Target, a histidine phosphatase family protein from Alphaproteobacteria: MLTLFLLRHAKSSWSDQNLPDFDRPLAPRGHKAAPRIGAYMADRGFAPGRILCSSAQRTRETLALVLPHLDGDCDVTLTRSVYESNDEHDLLALIAAQSAPPFTPRPVTGAHRLMLIGHNPAMQDLALALAGNGAPDDRAALAEKFPTAALAVLTFDGTDGWAGLAPGSGLLTHFIRPRDLD

Starting design, a 63-residue minibinder: MKLYIIFKGKPGNSVEVEVDDDLSDEEKKELEKIFEDFIKRLNKGDPNAYAELKKLLEKFKKR

Modelled complex:
């Protein structure tokens, strides 16, 4: 069974209009929300063995605030390829490549649990494309909006590694937004 | 927990992080600050970002 955690970066700041988009940091609300999602994951035993994270400032800051809460060993890859992804097909191709060995030569015991930290609209479109089943309320909420710092959890049974993910092949088991944790 | 952090496209930009899995909430918050400092140093192009991360984590483990 494969588990995919889809985490949209936390709320970013627009206060400096001269910064390139890639360099925009988290807003104060984002700094508050990100650790709470990390704590939620820890409470539920959601422990990715691999994290594929966009190298944009807001996704790196989100990762920094979530990582300390996660249990177990983890390989983390920071890549601009996630930031440059235009749609769900691009993201799916990056996920499929996670069947290849990591850049470091160490074994990863949790390679079947992958977290992707990225951006909309590609994140929402990916989650909708993969979710063939799930609780109706979660699916409806996801279809309406994938807000910042939200976490979608999908499981895949009977797939042949990460390269075997297909539209409709996943079960959406959780969709958690920061306001759900109040 | 052991973390292997890799920055794709930058050879030699990897770091191994090892911390206890049984951290208190206060210790997790301290670790957040250490990782935030690491990211800030990387953003400024600090050539010592990786060395400072390891130094801060060693002090953290000895507390």
């Amino acid at each position: 069974m494969l588990t995919l955690f889809l985490l949209r970066h936390a709320k970013s700041s627009w206060s400096d209009q001269n910064l390139p988009d890639f360099d925009r940091p988290l807003a104060p609300r984002g700094h508050k929300a990100a650790p709470r999602i990390g704590a939620y994951m820890a409470d539920r035993g959601f422990a990715p063995g691999r994290i594929l994270c966009s190298s944009a400032q807001r996704t790196r800051e989100t990762l920094a605030l979530v990582l300390p809460h996660l249990d177990g060993d983890c390989d983390v890859t920071l890549t601009r390829s996630v930031y440059e992804s235009n749609d769900e097909h691009d993201l799916l191709a990056l996920i499929a490549a996670q069947s290849a060995p990591p850049f470091t030569p160490r074994p990863v015991t949790g390679a079947h649990r992958l977290m992707l930290i990225g951006h909309n609209p590609a994140m929402q479109d990916l989650a909708l494309a993969l979710a063939g089943n799930g609780a109706p309320d979660d699916r409806a909420a996801l279809a309406e909006k994938f807000p910042t710092a939200a976490l979608a959890v999908l499981t895949f049974d009977g797939t042949d590694g990460w390269a075997g993910l297909a539209p409709g092949s996943g079960l959406l088991t959780h969709f958690i937004r920061p306001r759900d944790l109040d | 927990m052991k973390l292997y952090i890799i920055f794709k496209g930058k050879p030699g930009n990897s770091v191994e992080v090892e911390v206890d899995d049984d951290l208190s909430d206060e210790e997790k918050k301290e670790l957040e600050k250490i990782f935030e400092d690491f990211i800030k140093r990387l953003n400024k192009g600090d050539p010592n970002a990786y060395a400072e991360l390891k130094k801060l984590l060693e002090k953290f483990k000895k507390r």

The site on the target combines a strand, Cys74 to Thr79, with a neighbouring helical surface, Gln57 to His69, that mixes polar and nonpolar side chains. All structures and binding effects here are computed rather than measured. Residues belong to the binder unless identified as the target's.

Does Glu32 to Thr leave binding intact? No, it is predicted to impair binding. This first-helix position gains a beta-branched residue, which helices tend to disfavour. Neither the start nor the variant can be placed reliably on the target, so contacts offer no explanation.

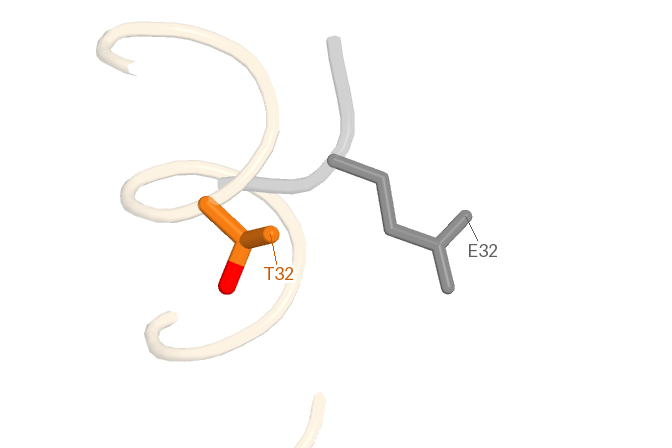
Glu32 to Thr, with the old side chain gray and the new orange; target residues, blue in close-ups, are too distant to appear. Throughout, dashed lines are the polar contacts of just the one model drawn; only those that persist from model to model count as bonds in the text.

What is the expected effect of Glu32 to Val? It is expected to diminish binding relative to the start. Again there is no dependable bound structure. Valine, like threonine, is uncharged and beta-branched, so lost charge or a less stable helix could explain both results.

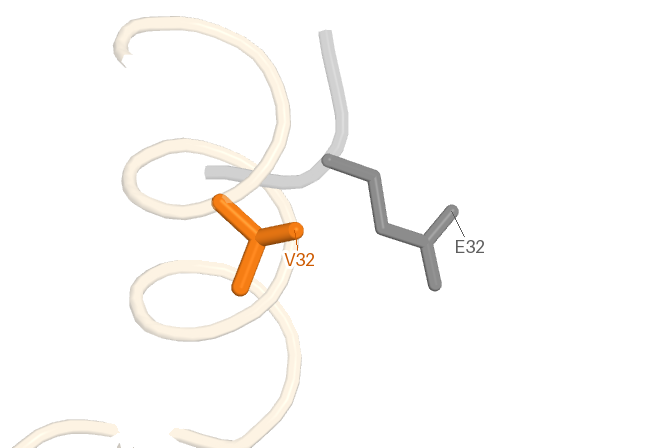
Glu32 to Val, with no target residue near enough to draw.

Would skipping Leu23 to Tyr mean missing a better binder? No, predicted binding declines, and the start remains the best design so far. A loop leucine becomes a larger aromatic residue, but the binder's placement stays uncertain, as does the cause.

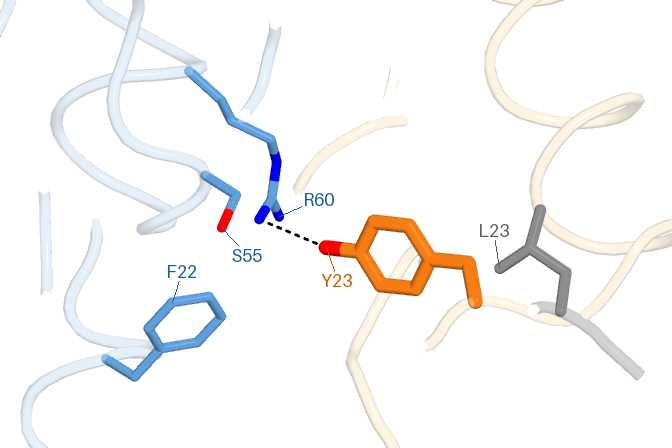
Leu23 to Tyr, with target Phe22, Ser55 and Arg60.

How does Ile39 to Met stack up against the best design so far? Far ahead in predicted binding, and it is carried forward. The binder now takes a well-defined position, with Met39, in the first helix, resting against target Arg60 and Leu63. Methionine's flexible, unbranched chain probably fits against the leucine and the arginine's hydrocarbon stem in a way isoleucine cannot.

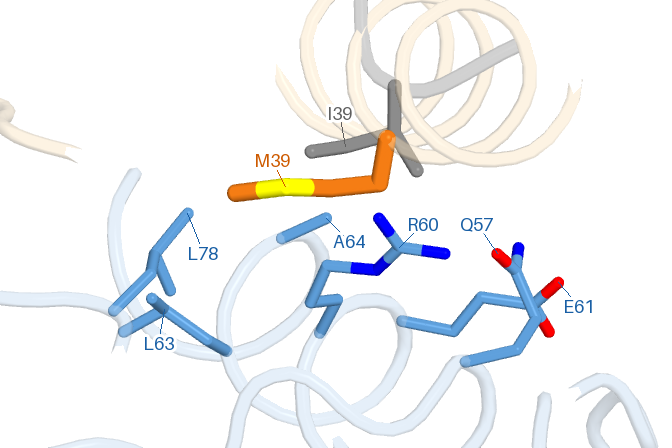
Ile39 to Met, with target Arg60, Leu63 and Ala64.

How would you characterise Met1 to Val? Strongly unfavourable for predicted binding. Met1 begins the first strand and lies against target Gly72, whereas with valine the complex is no longer well defined. Glycine leaves its backbone exposed, and valine may be too short to cover it.

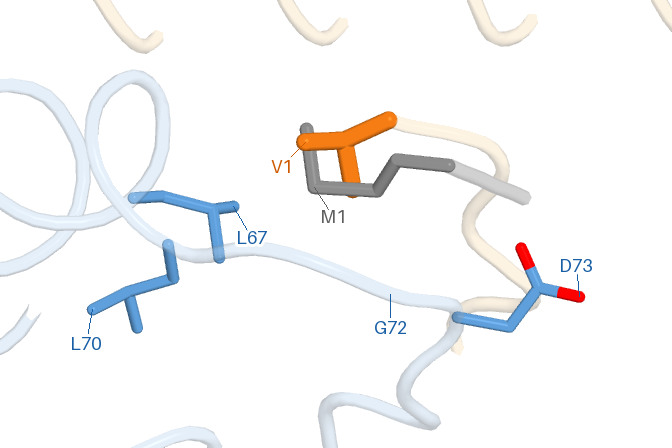
Met1 to Val, with target Leu70, Gly72 and Asp73.

What do Asp21 to Pro, Met39 to Leu and Asn43 to Lys together do to the strength of the complex? They are predicted to weaken it greatly, leaving no reliable binding arrangement. Beforehand, loop residue Asp21 sits near the like-charged target Asp71, Met39 touches target Arg60 and Leu63, and first-helix Asn43 hydrogen-bonds to that arginine. Any relief of repulsion may be outweighed by losing methionine's fit or putting lysine beside arginine, but the effects cannot be separated.

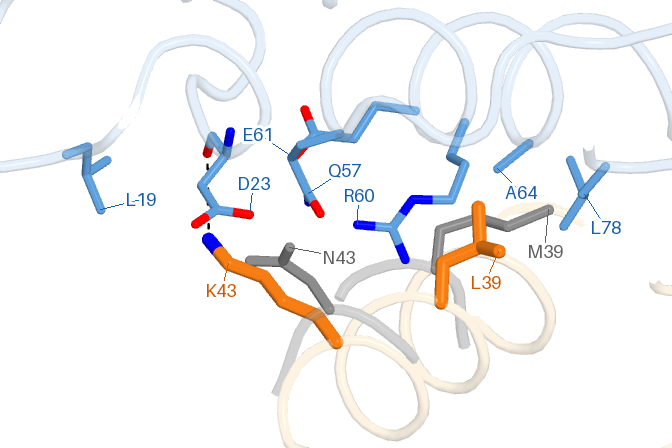
Asn43 to Lys and Met39 to Leu, with target Gln57, Arg60 and Glu61.

Does Lys28 to Phe leave binding intact? No, predicted binding is severely impaired. Lys28, in the first helix, lies along target Pro68 and His69, while the variant has no clear docking position. A rigid ring may be a poor replacement for a flexible chain with a charged tip.

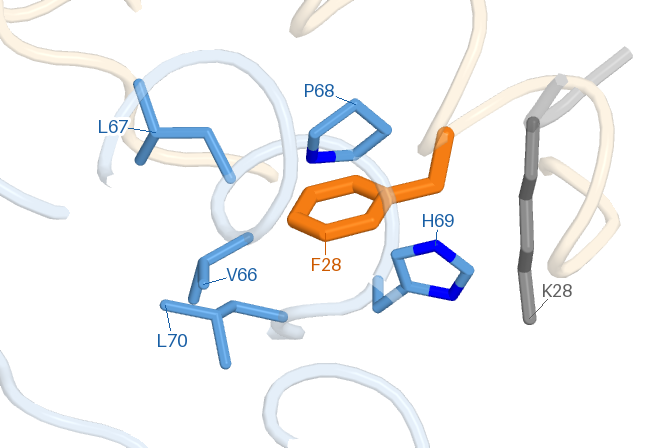
Lys28 to Phe, with target Pro68 and His69.

In short, what should Met39 to His do to binding? It is expected to diminish it sharply. The defined complex, with Met39 against target Arg60 and Leu63, is lost. Histidine is polar and rigid and, like isoleucine and leucine, probably lacks methionine's pliable reach.

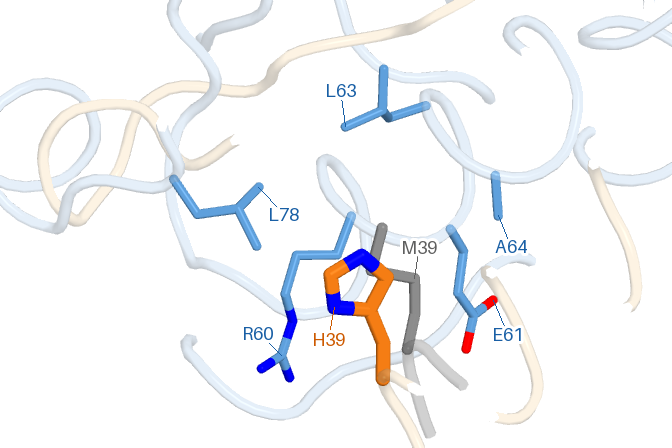
Met39 to His, with target Arg60, Leu63 and Leu78.

Would dropping Lys28 to Met mean overlooking a better binder? No, predicted binding falls steeply. Methionine still touches target Pro68 and His69, but Ile6 loses contact with target Thr77, and Phe7 with target Ser55. Since both nonpolar replacements fare badly, lysine's charge may matter beyond its local packing.

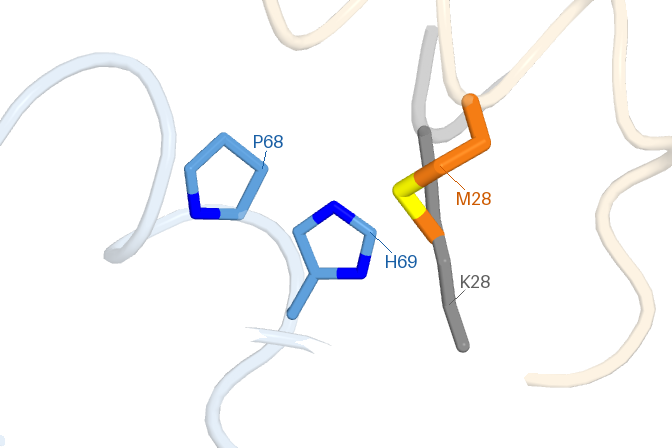
Lys28 to Met, with target Pro68 and His69.

How does Met1 to Asn compare with the best design so far? Far behind in predicted binding. The binder, whose Met1 covers target Gly72, can no longer be placed reliably after the change. Polar asparagine and nonpolar valine are both shorter than methionine, suggesting that length counts here.

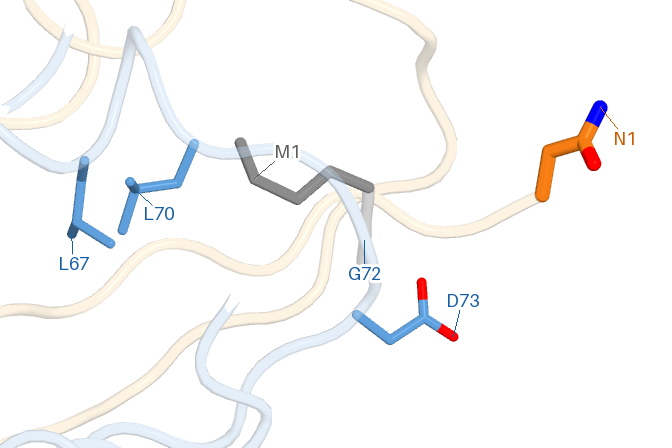
Met1 to Asn, with target Leu70, Gly72 and Asp73.

What kind of effect does Lys8 to Asp have? A favourable one: predicted binding improves, and the substitution is kept. This loop residue retains its backbone hydrogen bond with target Leu78, and trades packing against target Thr77 and Thr79 for hydrogen bonds to target Thr79 and the backbone of target Arg80. A short hydrogen-bond acceptor seems to suit the end of the target strand, even though Tyr4 loses contact with target Arg106.

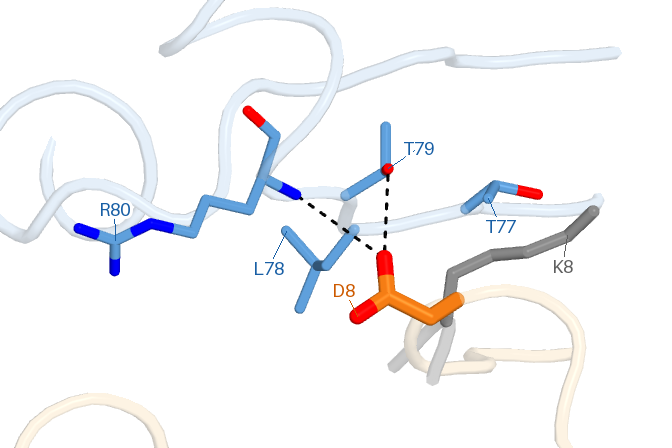
Lys8 to Asp, with target Thr77, Leu78, Thr79 and Arg80.

What do Asp8 to His, Gly9 to Ala and Glu36 to Asn do to the complex? They weaken it greatly in the prediction, and its geometry becomes uncertain. Before this step, Asp8 makes the bonds just described, loop residue Gly9 grazes target Phe103, and first-helix Glu36 hydrogen-bonds to target His31 and touches target Leu65. Lost hydrogen bonds or a stiffer loop could be responsible, but no substitution can be singled out.

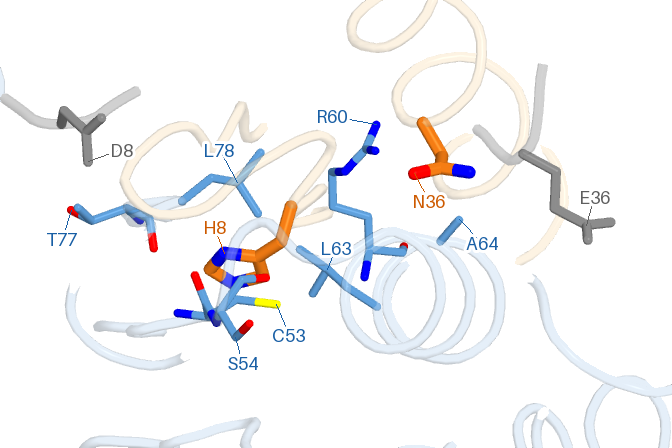
Asp8 to His and Glu36 to Asn, with target Arg60, Ala64, Thr77 and Leu78.

Does Ile6 to Lys leave binding intact? Yes, predicted binding is essentially untouched, and Ile6 stays. Lysine preserves this strand position's backbone hydrogen bonds with target Val76 and Leu78 and its packing against target Thr77. Its contact with target Phe103 disappears, as does the bond from Asp8 to target Arg80, suggesting that neither is essential.

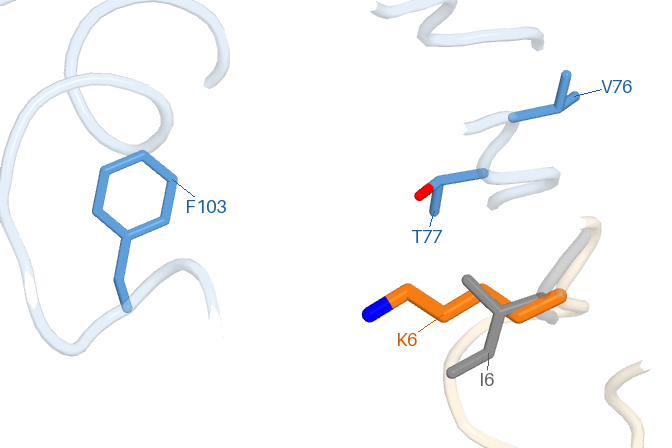
Ile6 to Lys, with target Val76, Thr77 and Phe103.

What is expected of Tyr4 to Thr, Asp8 to Tyr and Lys40 to Asn together? They are expected to diminish binding. Strand position 4 keeps its backbone bond with target Cys74 but exchanges the one with target Val76 for one to target Asp73. Position 8 now pairs with target Val76 instead of Leu78. The strand appears to slip along its partner, and a new hydrogen bond from first-helix Asn40 to target Gln57 does not compensate. Which substitution drives the shift is unresolved.

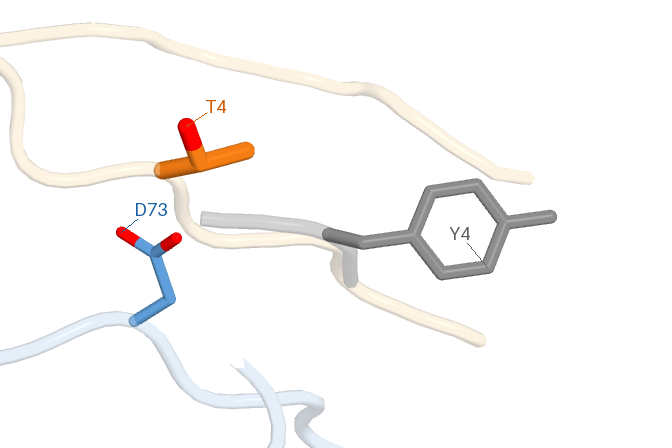
Tyr4 to Thr, with target Asp73.

Would leaving out Phe7 to Glu mean missing a better binder? Yes, it is predicted to bind better, and it is carried forward. Both side chains touch target Leu78 from the first strand. Elsewhere, Asn43 shifts its packing from target Arg60 to target Gln57, Lys28 leaves target Pro68, and Asp8 loses its bond to target Arg80. These contacts do not readily explain the gain.

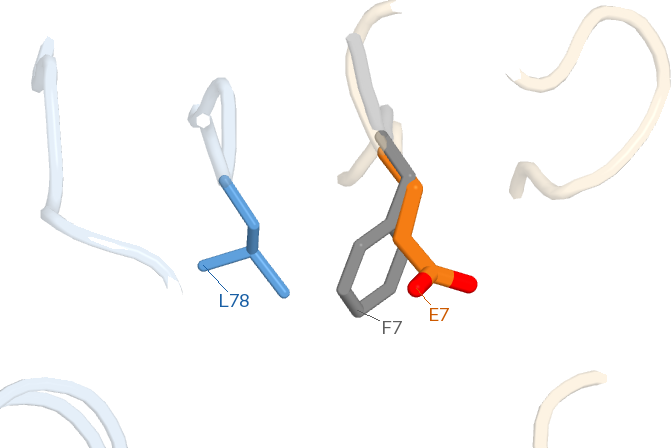
Phe7 to Glu, with target Leu78.

How does the combination of Phe35 to Tyr, Glu36 to Leu and Tyr50 to Phe stack up against the best design so far? Ahead in predicted binding, and all three are kept. In the first helix, Tyr35 preserves the ring's contacts with target Ala64, Leu67 and Pro68. Leu36 gives up a hydrogen bond to target His31 but removes a negative charge near target Glu61, nestling against both residues and target Ala64 and Leu65. Position 50, in the second helix, makes no lasting target contact either way. Less repulsion and fuller packing are plausible reasons, though no substitution is tested alone.

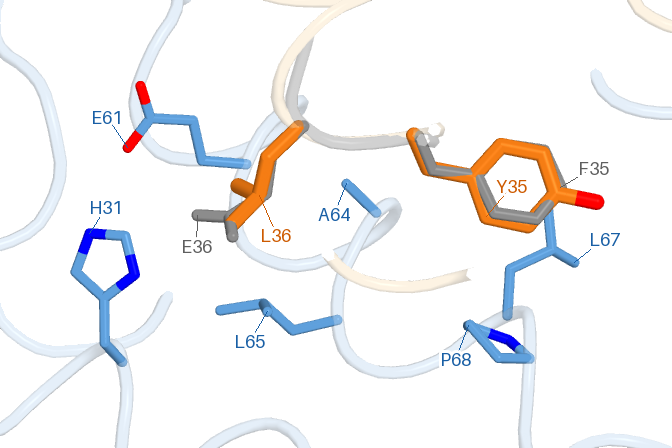
Glu36 to Leu and Phe35 to Tyr, with target His31, Glu61, Ala64, Leu65 and Pro68.

How would you characterise Leu3 to Met, Glu32 to Leu and Tyr35 to Met together? Unfavourable: predicted binding suffers. Strand position 3 loses contact with target Cys74. Position 32 loses its hydrogen bond to target His69 and its contact with target Pro35, while position 35 keeps only target Ala64. Lys28 also leaves target Pro68 and His69. Thinner coverage of this helix end probably contributes, though the blame cannot be apportioned.

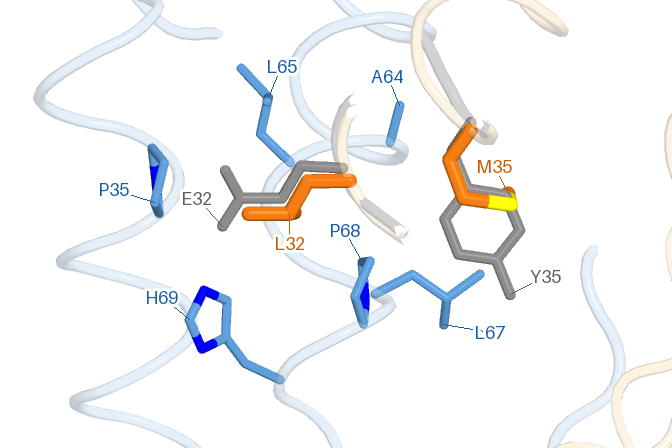
Glu32 to Leu and Tyr35 to Met, with target Pro35, Ala64, Pro68 and His69.

The best design overall carries Phe7 to Glu, Lys8 to Asp, Phe35 to Tyr, Glu36 to Leu, Ile39 to Met and Tyr50 to Phe. It is predicted to bind far better than the start, with a confidently modelled interface.

Its sequence: MKLYIIEDGKPGNSVEVEVDDDLSDEEKKELEKIYLDFMKRLNKGDPNAFAELKKLLEKFKKR

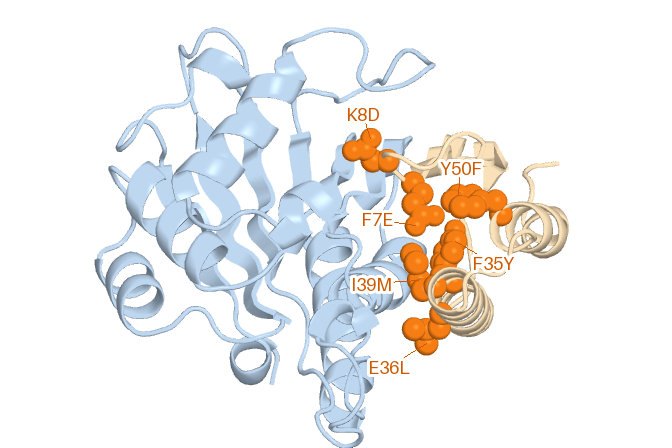
The whole complex, with the target pale blue, the binder pale orange and side chains that differ from the start as orange spheres.

Against this target, the predictions favour a binder that pairs a strand with the target's strand and lays a helix over the adjacent helical surface. Binder positions 2, 4, 6 and 8 supply backbone hydrogen bonds to target Cys74, Val76 and Leu78. Position 6 accepts isoleucine or lysine, but the ends appear more selective: a long methionine at position 1 over target Gly72, and aspartate at position 8 to bond with target Thr79. Glutamate is preferred to phenylalanine at position 7, for unclear reasons.

On the binder's helix, the predictions most clearly favour flexible Met39 against target Arg60 and Leu63, and charged Lys28 beside target Pro68 and His69. They also favour Glu32, which hydrogen-bonds to target His69, and, on evidence from combined steps only, an aromatic ring at position 35 and leucine at position 36. They disfavour shorter residues at position 1, nonpolar ones at 28, beta-branched ones at 32, branched or ring-shaped ones at 39, and changes that shift the strand pairing.